Mutating a minibinder against Acetobacter phosphoglycerate mutase

The target was phosphoglycerate mutase from Acetobacter.

Target sequence: MVIRCLARHPPVEAPQGICYGQADVALAVGWEDFASQLAASLRKTGIRKLFASPLARCRIPAQWVAARTQCELRLDERLREISFGEWEMYPWDAIPRNALDEWAADLLEFAPPAGESGQELIARVTNFWNECEAGPSCAILSHGGPLRVLEALVAGKNVDLSVPAMPLGMVKLIP

Starting binder sequence: RKSIEEIRNAPNWEVVLEIEVAFLEKEAREAKAAGDIERYEALEQEIEELYEEFGNQGTPDEQFG

In silico complex, binder last:
Amino acid sequence: MVIRCLARHPPVEAPQGICYGQADVALAVGWEDFASQLAASLRKTGIRKLFASPLARCRIPAQWVAARTQCELRLDERLREISFGEWEMYPWDAIPRNALDEWAADLLEFAPPAGESGQELIARVTNFWNECEAGPSCAILSHGGPLRVLEALVAGKNVDLSVPAMPLGMVKLIP
Amino acid sequence: RKSIEEIRNAPNWEVVLEIEVAFLEKEAREAKAAGDIERYEALEQEIEELYEEFGNQGTPDEQFG
């Protein structure tokens, strides 16, 4: 039986209500508690392969975990959050309402200026999953967007980018 | 501003709801800061009606951060 561990990075330092996307925002204090929980889960399950987004909010806990477990860490660009392009680092409620409405109406095809569409996110995360699906048990530390895709793919379901994200700092074992 | 029926019938209604609440909350903060308590309370009631209809979906930064 192959076990998949899906984890979402813990809270970031930045003010509430900011659109981050691929901006490399720092972790809030206390992230070590999350990293300890993840490490314990990897030891308990015997998982030896950890994939993580290279963005600091994922990479830093992943490096901390790899230093304290038998896991081999692989950073993978395909696990980065969706790029929100020029919306990044603006408050969500400061982005023009009509642009947000267009995005909400078509998560799959709409892309913020210089950003990614939902289809582009799905494509790169699916490409990642196709490489590791037949492989051994692994852990994947990523963001809300990619984890929506991964949860669906692991379950054999259609991807729905509108579902609630995994909570920040959650570690979920999928037997 | 979208009505309850417009939200219910929208593609990706969960995201549409989050946007509506985010802007209503911004207006409520602005009304409170301006001392317009009547408008503040009306906006808070409008948000409460949306939560009663759809449930609380969280904020955009919680969902897309």
């Amino acid at each position: 039986m192959v076990i998949r561990c899906l984890a979402r990075h813990p809270p970031v330092e930045a003010p509430q209500g900011i659109c981050y996307g691929q901006a490399d925002v720092a972790l809030a204090v206390g992230w070590e508690d999350f990293a300890s929980q993840l490490a314990a889960s990897l030891r308990k399950t015997g998982i030896r392969k950890l994939f993580a987004s290279p963005l600091a909010r994922c990479r830093i806990p992943a490096q901390w975990v790899a230093a304290r477990t038998q896991c081999e860490l692989r950073l993978d660009e395909r696990l980065r959050e969706i790029s929100f392009g020029e919306w990044e680092m603006y408050p969500w409620d400061a982005i023009p309402r009509n642009a947000l409405d267009e995005w909400a109406a078509d998560l799959l095809e709409f892309a913020p200026p210089a950003g990614e569409s939902g289809q582009e996110l799905i494509a790169r995360v699916t490409n990642f999953w196709n490489e590791c699906e037949a492989g051994p048990s692994c852990a994947i530390l990523s963001h809300g967007g990619p984890l929506r895709v991964l949860e669906a793919l692991v379950a054999g379901k259609n991807v729905d980018l509108s579902v609630p994200a995994m909570p920040l700092g959650m570690v979920k074992l999928i037997p | 501003r979208k009505s309850i029926e417009e939200i219910r019938n929208a593609p990706n209604w969960e995201v549409v709801l989050e946007i509506e609440v985010a802007f209503l909350e911004k207006e409520a903060r602005e009304a409170k800061a301006a001392g317009d308590i009547e408008r503040y309370e009306a906006l808070e009631q409008e948000i409460e009606e949306l939560y009663e209809e759809f449930g609380n979906q969280g904020t955009p930064d919680e969902q897309f951060g």

Every complex described here was modelled, and every binding outcome was predicted from those models rather than measured.

1. The model said that F23K greatly weakened the interface relative to the starting design, our initial reference. In the binder's second helix, Phe23 had rested against the target's Asp93, Arg97 and Leu100. The mutant could not be placed reliably, so its contacts were unknown, but a positive charge probably suited neither Leu100 nor Arg97.

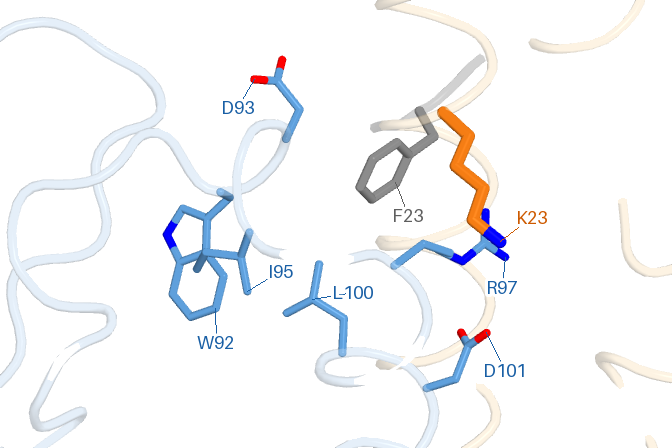
F23K laid onto the earlier pose near target Asp93, Arg97 and Leu100, with the old side chain gray, the new one orange and target residues blue. Dashes in these pictures mark polar contacts in a single prediction; some don't hold up in repeat predictions, and the text doesn't count them.

2. The G65S mutant was expected to bind more strongly than the reference. The binder's terminal glycine had hydrogen-bonded to target Arg8 through its backbone. Serine kept that bond, reached Arg8 with its hydroxyl too, and added backbone bonds to target Glu81 and Gly144, which likely anchored the tail. Elsewhere, binder Ile19 gained contact with target Trp103. This mutant became the reference.

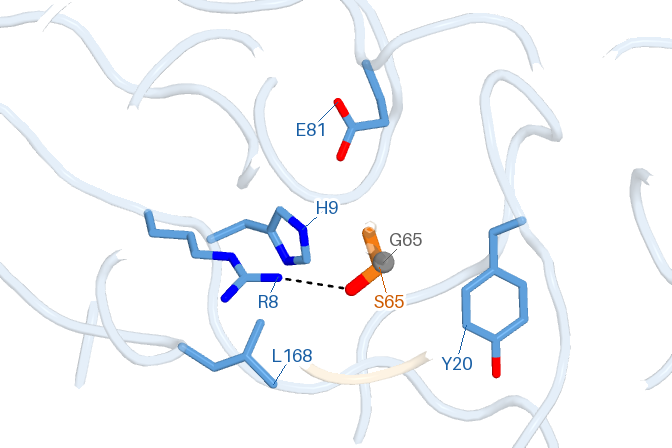
G65S beside target Arg8, His9, Tyr20 and Glu81.

3. Judged against the reference, N12W diminished predicted binding. The binder's loop residue Asn12 had hydrogen-bonded to the target's Ala104 backbone and touched its Leu107 and Ser162. Tryptophan lay among target Glu81, Ile82, Leu107, Leu121, Gly145 and Arg148 in a shifted pose, and binder Val15 and Ile19 lost some earlier partners. The new contacts apparently did not repay that rearrangement.

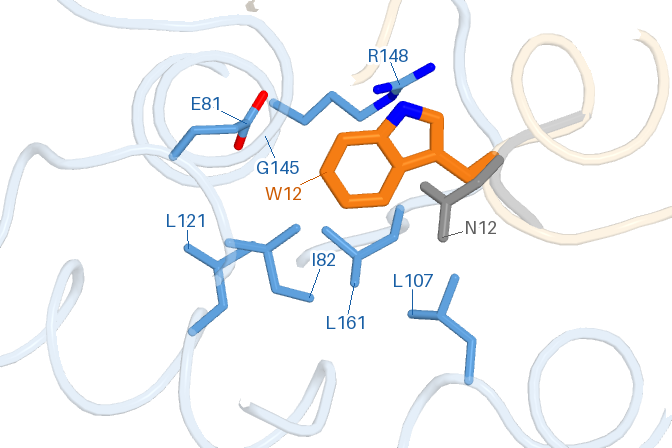
N12W, with the old binder laid onto the new pose, among target Ile82, Leu107, Leu121 and Arg148.

4. The binder with E14R and F23N was a far weaker predicted hit than the reference. Position 14 traded a hydrogen bond to target Ser162 for contact with target Pro164. Asn23 still touched the target's Arg97, but no longer its Asp93 or Leu100. Given F23K, losing the phenyl ring was a plausible cause, although this pair did not separate the mutations.

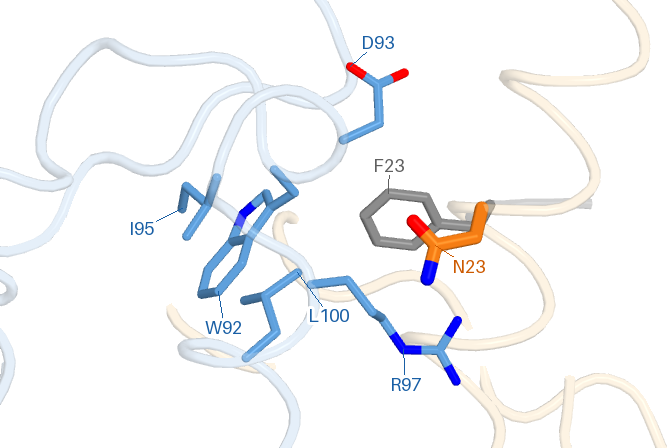
F23N near target Asp93, Arg97 and Leu100.

5. With N12L and K26N, the binder's modelled grip loosened. Leu12 gave up the bond to target Ala104, settling against target Ile82, Leu107 and Arg148, with a backbone bond to target Leu161. Asn26 touched target Asp93 but lacked lysine's hydrogen bond to its backbone. The pose moved, as it had with N12W, and either mutation could have contributed to the loss.

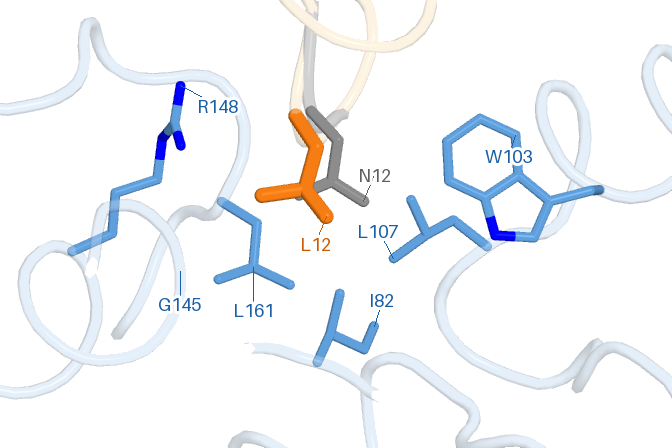
N12L, with the old binder laid onto the new pose, near target Ile82, Leu107, Arg148 and Leu161.

6. According to the model, E62D weakened the interface severely. Both glutamate and aspartate bonded to target Arg8 through the backbone, so the local contacts did not explain the drop. Nearby, binder Phe64 lost touch with target Trp92, hinting that the shorter side chain had changed how the tail sat.

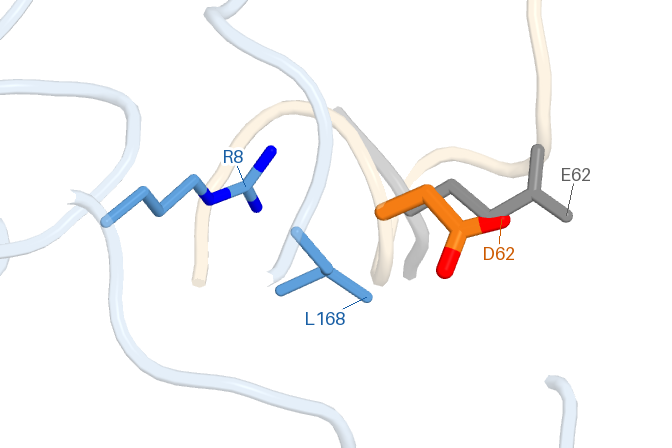
E62D with target Arg8 and Leu168.

7. The mutant combining N12A and F23W was expected to bind much more weakly than the reference. Ala12 touched only target Trp103. Trp23 hydrogen-bonded to the target's Trp92 backbone and stayed against its Asp93 and Arg97, but left its Leu100. The pose shifted again, separating binder Val15 from target Ala104 and Ser162. That had now accompanied every replacement of Asn12, suggesting that the asparagine helped position the helix.

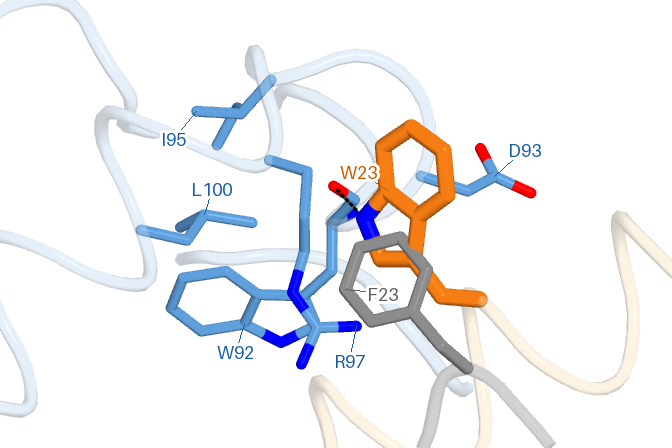
F23W beside target Trp92, Asp93, Arg97 and Leu100.

8. Compared with the reference, E62T sharply reduced predicted binding. The backbone bond to target Arg8 survived, and the tail even gained contacts, but binder Asp61 lost its bond to target Gly17, while binder Val15 and Ile19 parted from target Ser162 and Trp103, respectively. Since aspartate had also fared badly, charge alone seemed unlikely to explain the preference for glutamate.

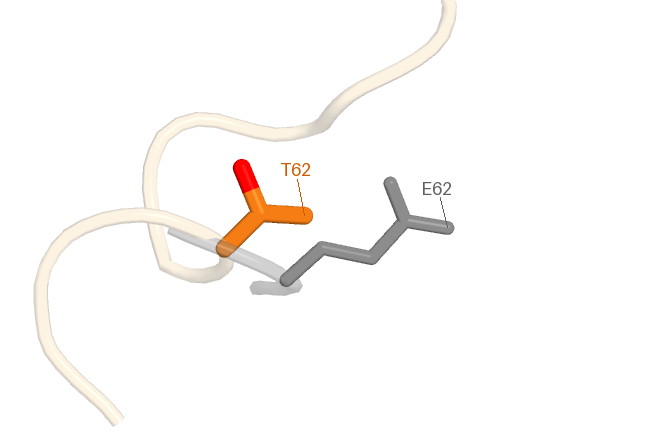
E62T, with no target residue near enough to be drawn.

9. The binder carrying E14R and S65G was predicted to be a hit comparable to the reference. Arg14 again met target Pro164 in place of Ser162, and Gly65 retained only its backbone bond to target Arg8. Undoing the serine should have cost something, so Arg14 may have compensated, but it was never tested alone. The reference kept Glu14 and Ser65.

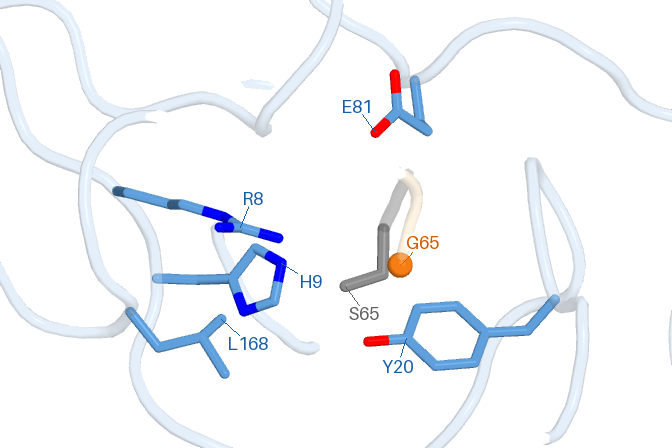
S65G near target Arg8, His9, Tyr20 and Glu81.

10. The computed grip of the Q63G mutant loosened greatly. The side chain of binder Gln63 had hydrogen-bonded to target Arg148 and to the backbone of target Ala165, whereas glycine kept only a backbone bond to Arg148. Binder Pro60 and Phe64 also came away from target Trp92. Lost bonds and added flexibility probably combined to unsettle the tail.

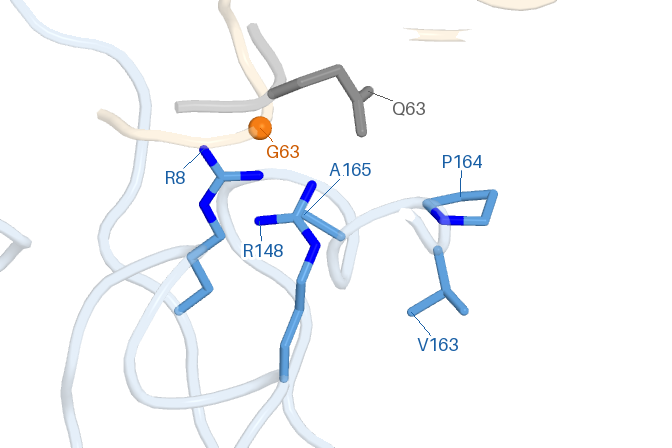
Q63G with target Arg148, Pro164 and Ala165.

11. The model indicated that Q63E weakened the interface. Glutamate preserved the bond to target Ala165 and formed a salt bridge with target Arg148, while binder Ile19 lost contact with target Trp103. Those contacts offered no clear explanation. Perhaps stripping water from a charged group cost more than the salt bridge returned, leaving neutral glutamine the better fit.

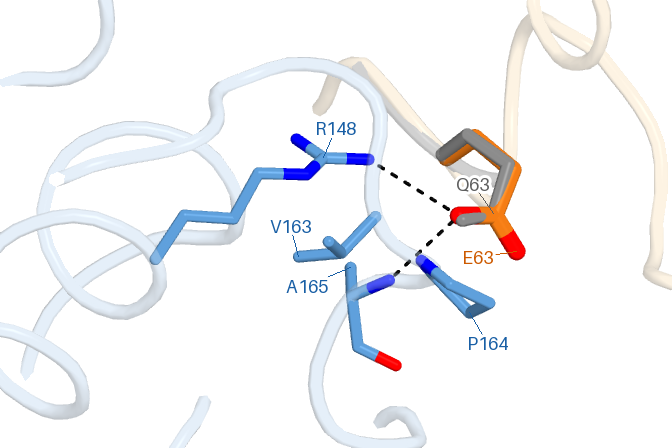
Q63E beside target Arg148, Val163, Pro164 and Ala165.

12. For A22M, the expectation was stronger binding than the reference. Ala22, in the binder's second helix, had only grazed target Asp93. Methionine lay against both Asp93 and the neighbouring Trp92, and binder Ser65 picked up contact with target Tyr20. The long, flexible side chain presumably covered nonpolar surface beyond alanine's reach. This mutant, carrying G65S and A22M, became the reference.

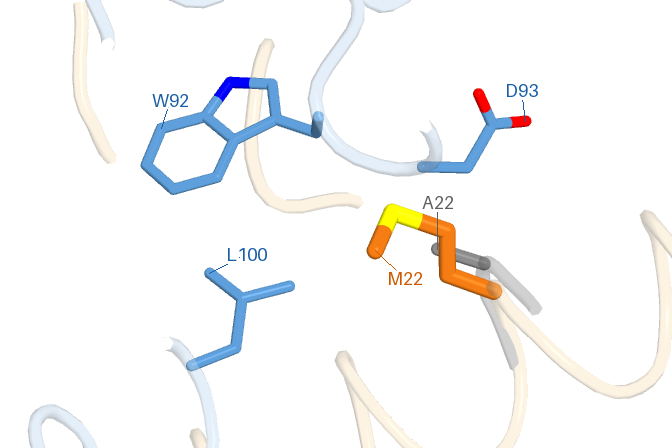
A22M near target Trp92, Asp93 and Leu100.

13. Judged against that reference, E20L with D61L lowered predicted binding. Leu20 scarcely reached target Arg97, with which glutamate had formed a salt bridge. Leu61 lay against target Trp92 and Trp103, abandoning aspartate's hydrogen bond to the backbone of target Gly17. The added nonpolar contact, even with new hydrogen bonds elsewhere in the tail, seemed not to cover the losses, though neither mutation could be singled out.

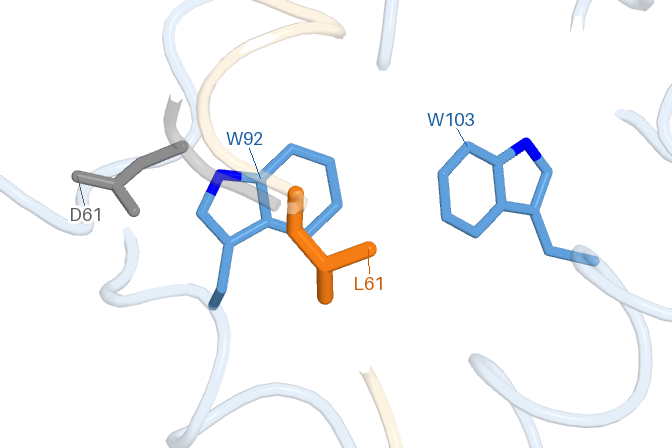
D61L, with the old binder laid onto the new pose, beside target Trp92 and Trp103.

14. The binder with E20Q came out as a predicted hit on a level with the reference. A hydrogen bond to target Arg97 replaced the salt bridge, and binder Lys2 no longer sat close to that arginine's like charge. A neutral polar partner for Arg97 therefore appeared sufficient, but without a gain, the reference retained Glu20.

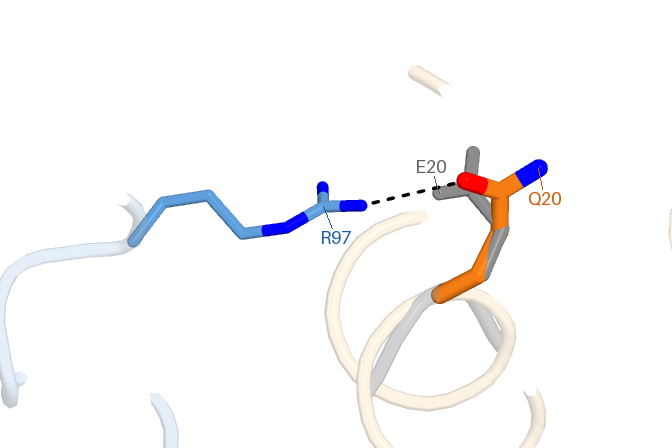
E20Q with target Arg97.

15. The modelled grip of the I19V mutant neither tightened nor loosened. Binder Ile19 had touched target Arg97, Leu100 and Trp103, and the smaller valine reached only Leu100. Binder Val15 gained target Leu107, while binder Ser65 lost target Tyr20. A branched nonpolar side chain on Leu100 was apparently enough here. Ile19 stayed in the reference.

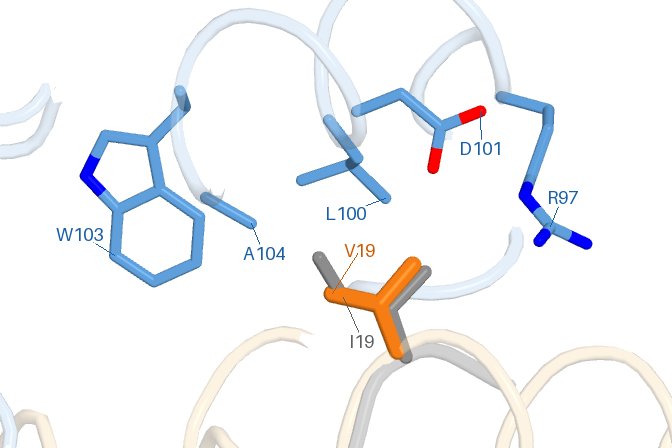
I19V among target Arg97, Leu100 and Trp103.

16. In the model, F64L weakened the interface. The ring of binder Phe64 had nestled among target Phe84, Trp92, Trp103 and Arg148, but leucine reached only the tryptophans. Next door, binder Ser65 lost its side-chain bond to target Arg8 and its contact with target Tyr20. This largely aromatic pocket probably favored a broad, flat ring over a smaller aliphatic group.

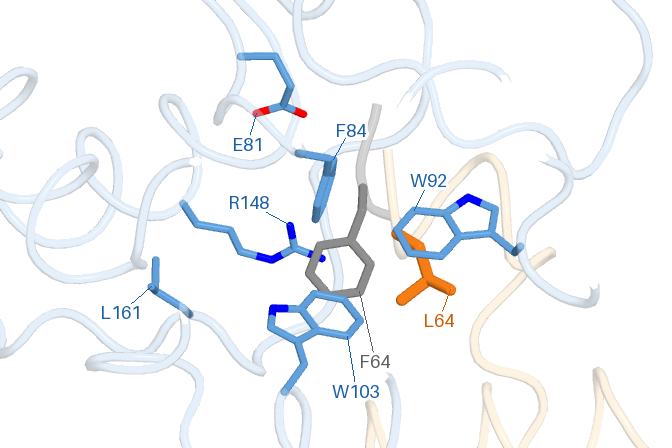
F64L among target Phe84, Trp92, Trp103 and Arg148.

17. The mutant with K2F and E62D was expected to bind far more weakly than the reference. Phe2 removed a positive charge near target Arg97 and leaned on target Asp101, the lysine's salt-bridge partner in the starting design. Asp62 kept the backbone bond to target Arg8, but binder Phe64 again lost target Trp92. E62D alone had already caused a large drop, so it likely sufficed here, leaving the effect of K2F unresolved.

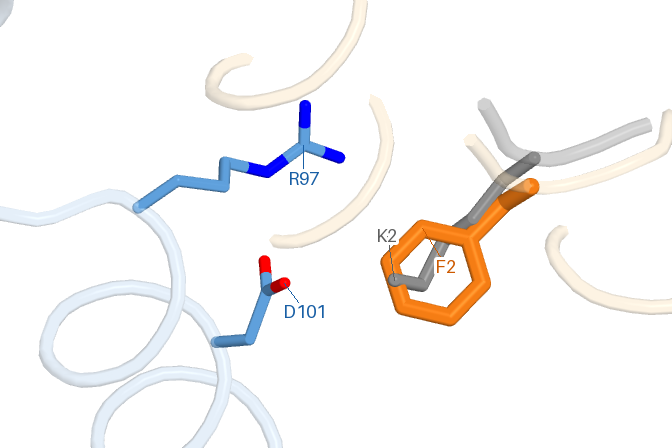
K2F near target Arg97 and Asp101.

18. Set against the reference, P60L with D61E improved predicted binding. Leu60 kept proline's contact with target Trp92 and extended to target Trp103, which binder Ile19 no longer touched. Glu61 preserved the bond to the target's Gly17 backbone, touched its Gln16 and hydrogen-bonded to its Tyr20. Longer reach with similar chemistry may have helped at either position, but the credit could not be divided. Both mutations were kept.

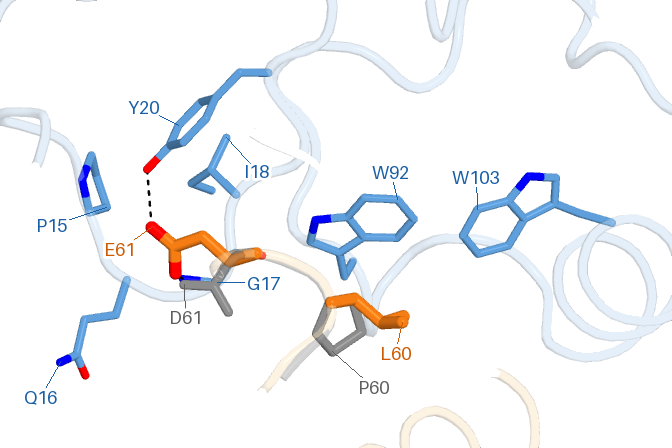
P60L and D61E with target Gln16, Gly17, Tyr20, Trp92 and Trp103.

That last mutant was the best design overall. It carried A22M, P60L, D61E and G65S, its interface was modelled with confidence, and its predicted binding was far better than that of the starting design.

Final binder sequence: RKSIEEIRNAPNWEVVLEIEVMFLEKEAREAKAAGDIERYEALEQEIEELYEEFGNQGTLEEQFS

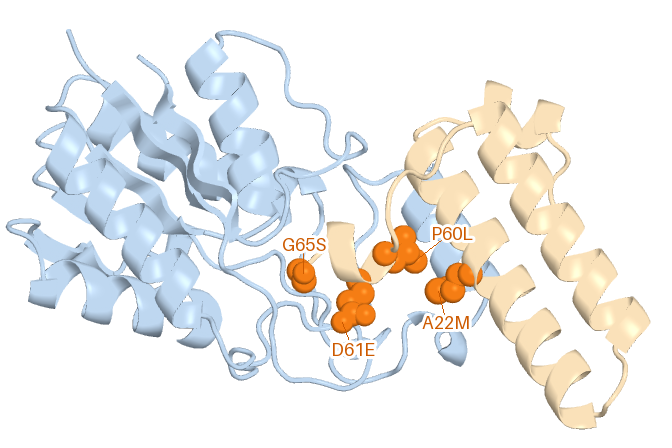
The whole final complex, with the target pale blue, the binder pale orange and the side chains that differed from the start as orange spheres.

Taken together, the predictions favored a binder that held this target with both its second helix and its tail. On the helix, they favored phenylalanine at 23 against target Arg97 and Leu100, and methionine at 22 reaching target Trp92. Position 19 accepted isoleucine or valine, and position 20 accepted glutamate or glutamine facing target Arg97. Just before the helix, binder Asn12 appeared to maintain the pose.

In the tail, they favored glutamate at 62, for reasons the contacts left unclear, neutral glutamine at 63 for target Arg148 and Ala165, phenylalanine at 64 for the aromatic pocket, and serine at 65 for target Arg8. As a pair, they also favored leucine at 60 on the target's tryptophans and glutamate at 61 beside its Gly17 and Tyr20.

The predictions argued against replacing binder Asn12 or Phe23, shortening the side chains at 62 through 64, and putting a negative charge at 63. Mutants that traded the polar contacts at 12, or at 20 and 61 together, for nonpolar bulk also fared worse. In those that improved, the new residues kept their existing partners and reached additional ones.